Client: The target is an acetyltransferase (GNAT) family protein: MSRPNARIAVCRLRWDDPDAVALRAGLTAELRQRYADRAGDPIHLPPDEAIAAPGVAWTGVAYTAGTPVGHCALRWHGVDLELKRMYVVPDHRGRGVGARLLDAAREAAGRFGAPRIVLQTGDRQPDAVRLYERAGYRPVPVFPPYQALPYSRCLALVVRPPLALSRKATVPA

The starting design is a 67-residue minibinder: GDNGGLDELTAEELAGAEAHFKELTKERAAAGASKKEMKHLKKMLKIARKALKKNEKKEKKEKKKEQ

Here is the predicted structure of the unmutated complex.
């Protein structure tokens, strides 16, 4: 039975909630191991403080049966929001957790009135790229500061299309 | 398109958005951003401030009802 315990709830939490912190630690450990064989490592794993410095607007944690199994956050990037710290614990991959996190992030970005969600990812994360593309993210030029990192890919999702025909700025109702 | 908006944000989220657009407007002005960009940023800041004040009035009404 693959579905009866697969209810996934994405909850908005504080950035420093213990569940959010533990999930981000798991992500950091996994990325360090995945890229460990690149001596002189061009992959930067900034600490949580550096991620949060521009201002974290929203943190989402996915739960199944009371267990925290996935994380993502949105931080400000100009008028856009940047998706950071996307992570699903290994035992819950391929079960829709990632899609639910992305849907919750899109809904949150809409509430903030952000025109886009942007993200950067490394070249060893093809499953993540496929997940983003299925959610409607499309490639964009590498944006700062990631131009200094080799192998970066940047993607964006249009949340609120810029209506060039509109004479006034649109505010979500 | 969601029907959600700034009215559905918590007080903490609204304060964060206001603080962000306040600083972004200062940074872009110092960097010589275009008139169009500056008008857009100032409008976003105004919207965030209006929503924050509306949220503060709502919280005051709810606290009076609880007393």
């Amino acid at each position: 039975m693959s579905r009866p315990n697969a209810r996934i709830a994405v909850c908005r939490l504080r950035w420093d909630d213990p569940d959010a912190v533990a999930l981000r630690a798991g992500l950091t450990a996994e990325l360090r191991q995945r890229y460990a064989d690149r001596a002189g490592d061009p992959i930067h794993l900034p600490p949580d403080e550096a991620i949060a410095a521009p201002g974290v607007a929203w943190t989402g944690v996915a739960y199944t049966a009371g267990t925290p199994v996935g994380h993502c956050a949105l931080r400000w990037h100009g008028v856009d929001l940047e998706l950071k710290r996307m992570y699903v614990v290994p035992d819950h991959r391929g079960r829709g957790v990632g899609a639910r996190l992305l849907d919750a992030a899109r809904e949150a970005a809409g509430r903030f009135g952000a025109p886009r969600i942007v993200l950067q990812t490394g070249d060893r994360q093809p499953d993540a790229v496929r997940l983003y593309e299925r959610a409607g993210y499309r490639p964009v030029p590498v944006f700062p500061p990631y131009q200094a990192l080799p192998y970066s890919r940047c993607l964006a999702l249009v949340v609120r299309p810029p209506l060039a025909l509109s004479r006034k700025a649109t505010v979500p109702a | 398109g969601d029907n959600g908006g700034l009215d559905e944000l918590t007080a903490e989220e609204l304060a964060g958005a206001e603080a962000h657009f306040k600083e972004l407007t200062k940074e872009r002005a110092a960097a010589g951003a275009s008139k169009k960009e500056m008008k857009h940023l100032k409008k976003m800041l105004k919207i965030a401030r209006k929503a924050l004040k509306k949220n503060e009035k709502k919280e005051k009404k709810e606290k009076k009802k609880e007393q």

Where do they meet?

Consultant: The binder's opening loop and E13, on its first helix, lie against target R12, R111 and F112. Further along that helix, H20, F21 and L24 cover target W76, G78 and V79. All structures and binding effects here come from computation, not measurement. Each design mutates the parent, meaning the best binder so far.

Client: How does predicted affinity change with G to F at position 4?

Consultant: Predicted affinity falls. G4, in the opening loop, has no stable target contact, and the phenylalanine design has no reliable pose, so contacts cannot explain the loss.

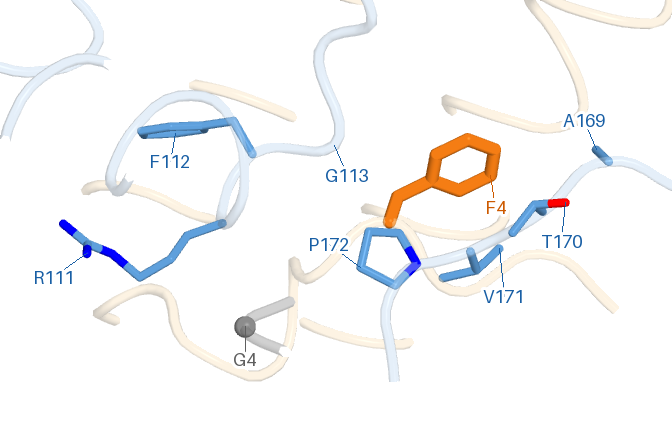
G to F at position 4, overlaid on the parent's pose near target R111, F112 and G113, with old side chain gray, new orange and target blue. These views use one predicted model apiece and draw its polar contacts as dashes; the text goes by what most predictions agree on, which may be fewer bonds.

Client: Weaker or stronger: F to V at position 21?

Consultant: Much weaker, by prediction. F21 rests against target W76 and V79, while the valine design cannot be placed confidently. Valine is probably too short to cover that hydrophobic patch.

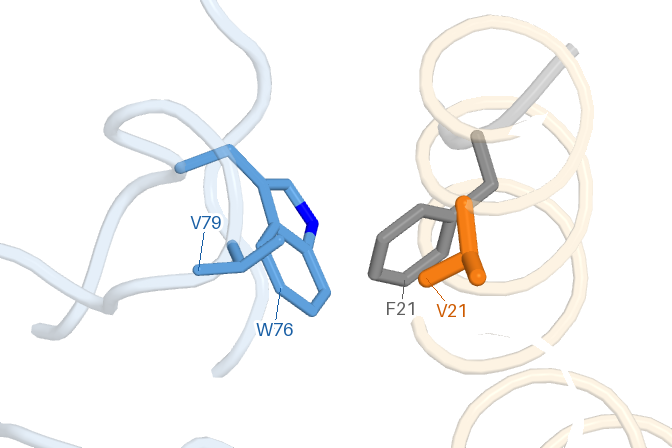
F to V at position 21, with target W76 and V79.

Client: Is H to W at position 20 an upgrade?

Consultant: No, it's a large predicted downgrade. H20 lies against target W76 and hydrogen-bonds to the backbone of G78. With tryptophan the pose is uncertain; the larger ring may be unable to fit while keeping that bond.

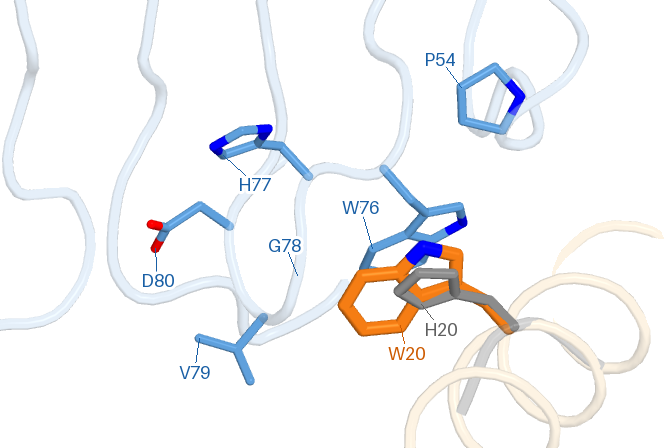
H to W at position 20, overlaid on the parent's pose near target W76 and G78.

Client: Can you tell me how binding shifts with H to Y at position 40?

Consultant: Predicted binding shifts upward, and this becomes the parent. On the second helix, H40 only grazes target V79, whereas tyrosine packs against V79 and P172. Its longer aromatic side chain plausibly suits those nonpolar residues. The binder also repositions, bringing its E8 against target R111.

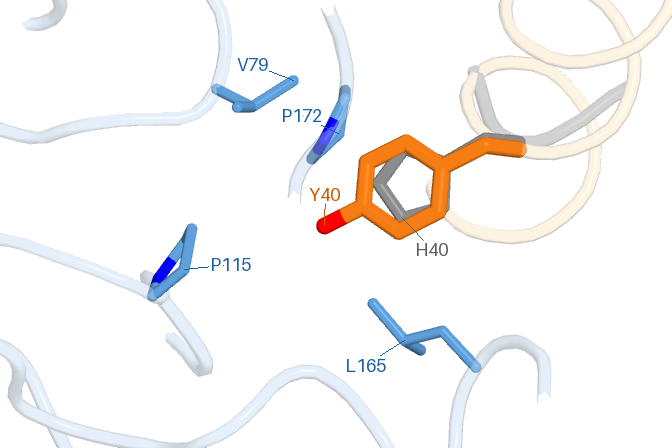
H to Y at position 40, with target V79 and P172.

Client: Is the binder worse after L to F at position 41?

Consultant: Yes, it's predicted to bind worse. L41, on the second helix, just brushes target V79. Phenylalanine reaches both V79 and P172, but binder A17 loses contact with target W76. Extra packing on one helix may come at the other's expense.

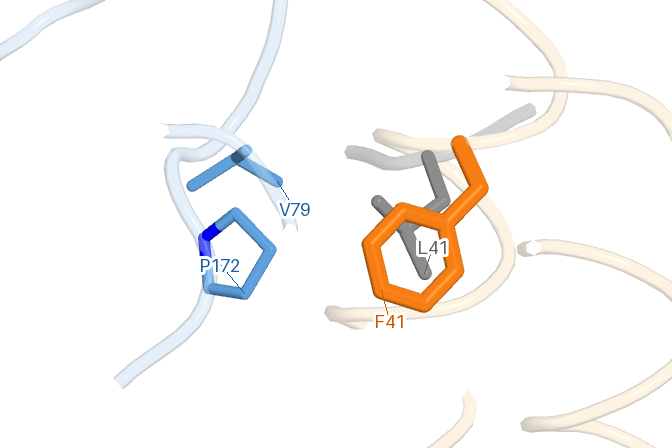
L to F at position 41, with target V79 and P172.

Client: Does H to N at position 20 weaken or strengthen the association?

Consultant: It weakens it greatly in the model, leaving no dependable pose. Asparagine can donate hydrogen bonds, but may lack the reach and ring needed to engage target G78 and W76 together, as histidine does.

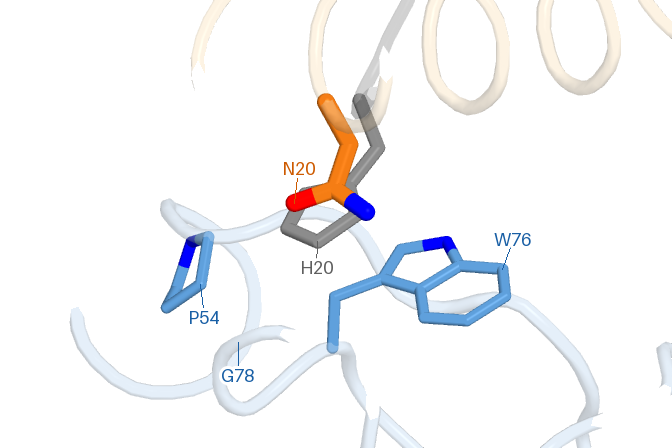
H to N at position 20, with target P54, W76 and G78.

Client: Describe the change in predicted affinity from E to Q at position 12.

Consultant: Predicted affinity holds steady, so the parent stays. E12, on the first helix, scarcely meets target R12, and glutamine makes no lasting contact. This charge seems to contribute little.

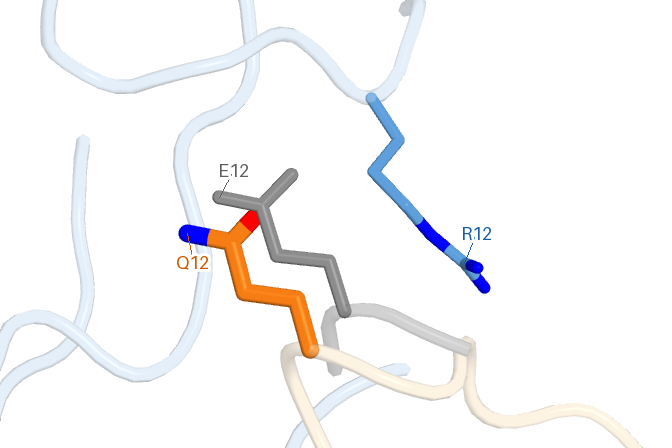
E to Q at position 12, with target R12.

Client: Weaker or stronger: Y to E at position 40?

Consultant: Far weaker, as modelled. Tyrosine's packing against target V79 and P172 disappears, glutamate finds no steady partner, and the pose moves. A carboxylate is probably a poor match for this nonpolar surface.

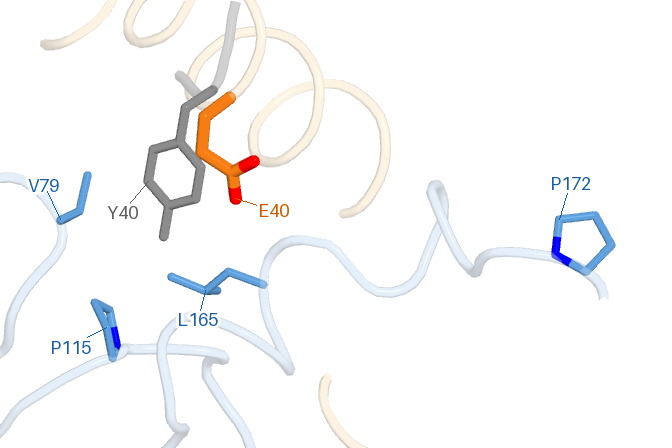
Y to E at position 40, with target V79 and P172.

Client: Is T to M at position 10 an upgrade over the parent?

Consultant: No, it's a predicted downgrade. Loop residue T10 lightly touches target R12, while methionine settles on R111 in an altered pose. Binder D7 gains a salt bridge to target R12, and binder L9 meets target R12 and L13. However, binder L6 and L9 leave target F112, and binder E8 leaves target R111. The new contacts apparently cannot replace the old.

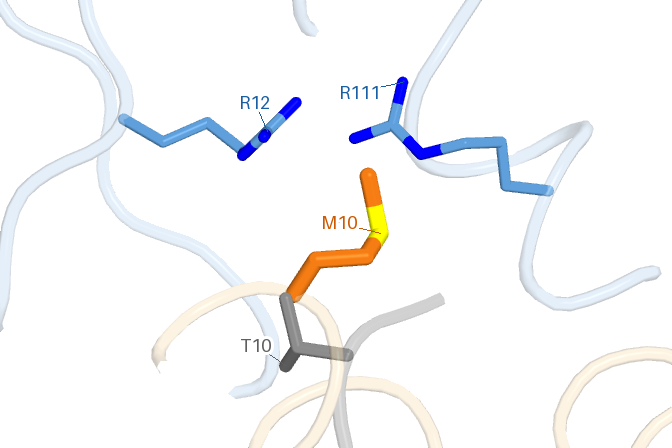
T to M at position 10, with target R12 and R111.

Client: How does binding shift, if at all, with G to E at position 16?

Consultant: It shifts sharply downward in the prediction. G16, on the first helix, skims target W76. Glutamate contacts target G55 instead, and binder E8 comes off target R111. The helix may pass too close here to accommodate a long, charged side chain.

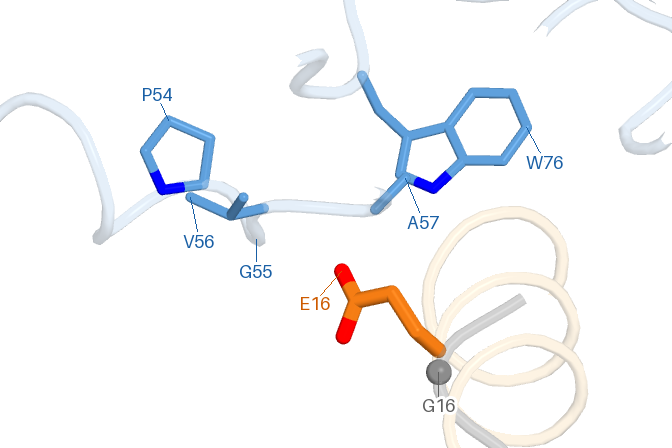
G to E at position 16, with target G55 and W76.

Client: Is the binder worse after M to I at position 44?

Consultant: No, it's expected to bind about the same, and methionine stays. M44, on the second helix, rests on target L165; isoleucine only grazes target V79 as the pose adjusts. The L165 contact looks dispensable.

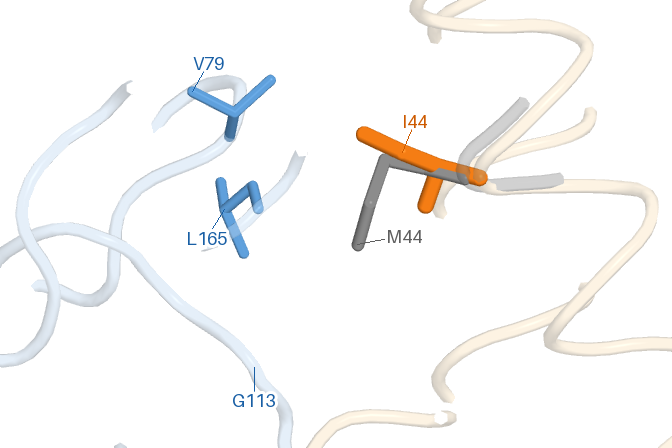
M to I at position 44, with target V79 and L165.

Client: Does L to Q at position 9 weaken or strengthen the association?

Consultant: It weakens the predicted association. Loop residue L9 covers target R111 and F112, but glutamine keeps only F112. The pose changes, and binder L6 and E13 both lose F112, although binder M44 gains target G113. Leucine probably helps hold a nonpolar cluster around that target ring.

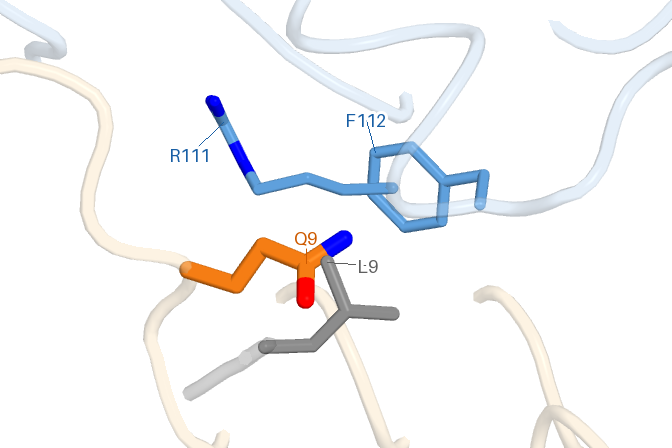
L to Q at position 9, with target R111 and F112.

Client: What happens to predicted affinity with G to E at position 5?

Consultant: Predicted affinity stays level, and glycine is kept. G5, in the loop, hardly touches target R111. Glutamate forms a salt bridge with target R160, but binder E8 loses its R111 contact. These may cancel, or an exposed salt bridge may simply be worth little.

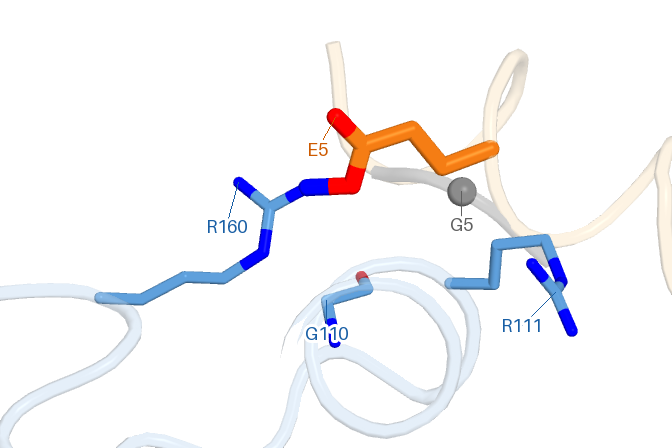
G to E at position 5, with target R111 and R160.

Client: Weaker or stronger: E to D at position 8?

Consultant: Much weaker, by prediction, with no trustworthy pose. In the parent's loop, E8 lies along target R111. Aspartate keeps the charge but is one carbon shorter, so reach or loop shape may matter. Losing that contact is not a full explanation, since the position 5 design loses it without apparent cost.

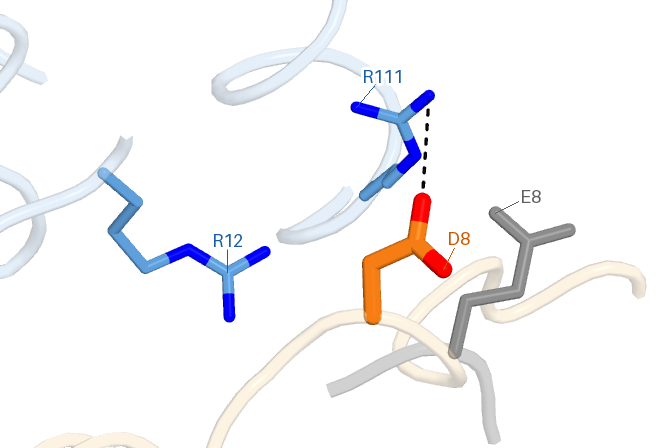
E to D at position 8, with target R12 and R111.

Client: Is L to M at position 6 an upgrade?

Consultant: Yes, it's a predicted upgrade, and it is carried forward. Both loop residues pack against target F112, but M6 also makes a backbone-to-backbone hydrogen bond with target R111, seen at the start but absent in the parent. Binder M44 gains target G113 too. The unbranched side chain may let the loop settle more comfortably.

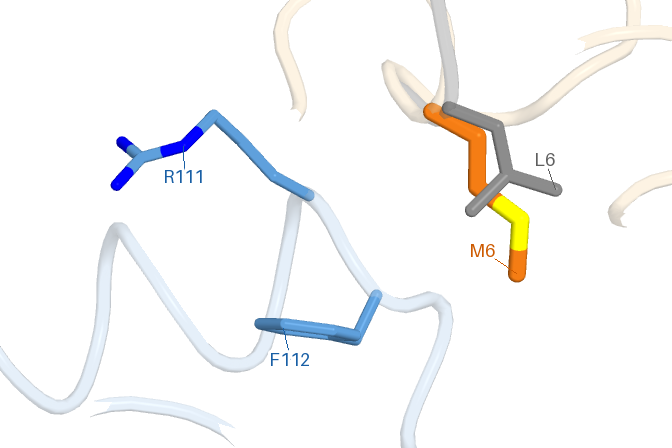
L to M at position 6, with target R111 and F112.

Client: Can you tell me how binding shifts with F to K at position 21?

Consultant: Computed binding shifts downward. Lysine keeps phenylalanine's contact with target W76 and adds a hydrogen bond to the F112 backbone, but the binder moves. Its M6 loses both target R111 and F112, while its E8 trades R111 packing for a backbone hydrogen bond to target R12. Disturbing the loop likely outweighs the added bonds.

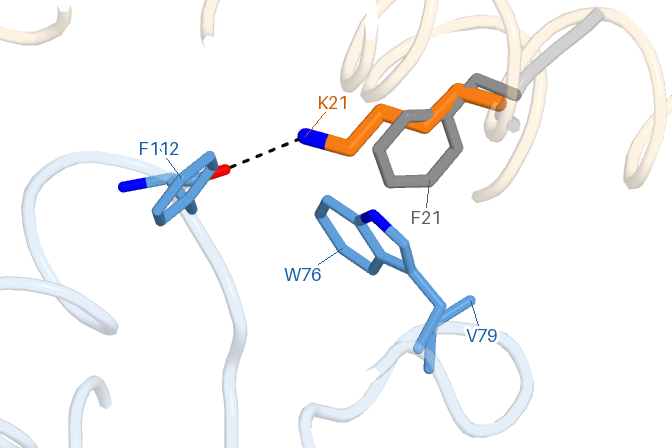
F to K at position 21, with target W76, V79 and F112.

Client: Is the binder worse than the parent after Y to L at position 40?

Consultant: Yes, it binds worse in the model. Tyrosine sits against target V79 in this parent. Leucine meets target L165 instead, and binder M44 loses target G113. Hydrophobicity alone seems insufficient here.

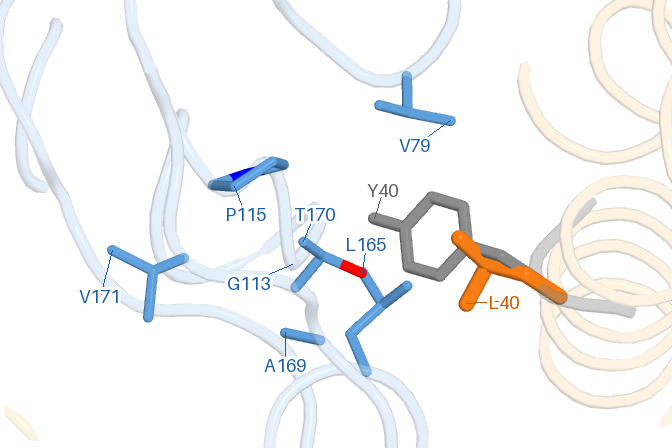
Y to L at position 40, with target V79, G113 and L165.

Client: On this parent, does G to F at position 4 weaken or strengthen the association?

Consultant: It strengthens the predicted association and is kept. G4 only brushes target G110 and R111, whereas phenylalanine packs against G113 and R160, and binder G5 gains a backbone-to-backbone hydrogen bond with target R111. A flat ring can lie well against glycine and arginine. The same mutation lowers predicted affinity in the starting design, so Y40, M6 or both may position the loop to use it.

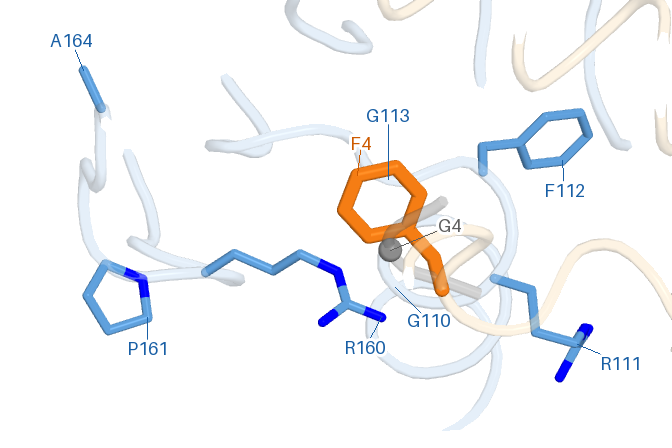
G to F at position 4, with target R111, G113 and R160.

Client: Which design is best overall?

Consultant: The one combining F4, M6 and Y40, which has a confidently modelled interface and is predicted to bind far better than the start: GDNFGMDELTAEELAGAEAHFKELTKERAAAGASKKEMKYLKKMLKIARKALKKNEKKEKKEKKKEQ

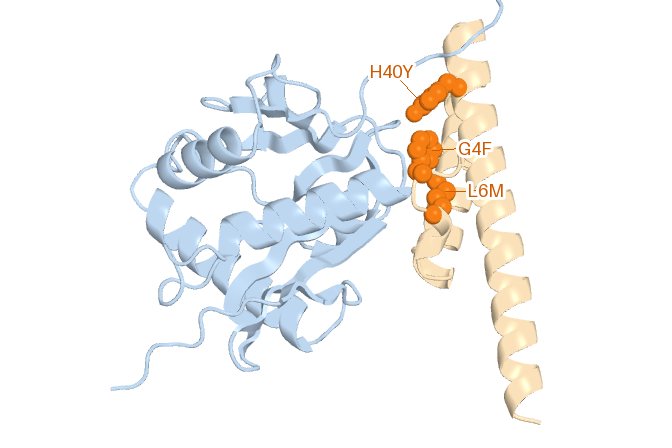
The final complex, with target pale blue, binder pale orange and side chains differing from the start as orange spheres.

Client: What does this target want from a binder?

Consultant: The predictions favor two anchored regions. In the binder's loop, they favor nonpolar M6 and L9 on target F112, backbone hydrogen bonds from positions 5 and 6 to target R111, and glutamate over aspartate at position 8. Nearby, binder E13 forms a salt bridge with target R12, though no mutation tests it. With M6 and Y40 present, an aromatic F4 extends this region to target G113 and R160.

Around target W76, G78 and V79, they favor the binder's H20 for its ring and hydrogen bond, aromatic F21 and Y40 for packing, and tiny G16. They disfavor glutamate at 16 or 40, valine or lysine at 21, tryptophan or asparagine at 20, glutamine at 9, and the bulkier replacements at 10 and 41. A new contact tends not to pay when it displaces existing packing on target W76 or F112.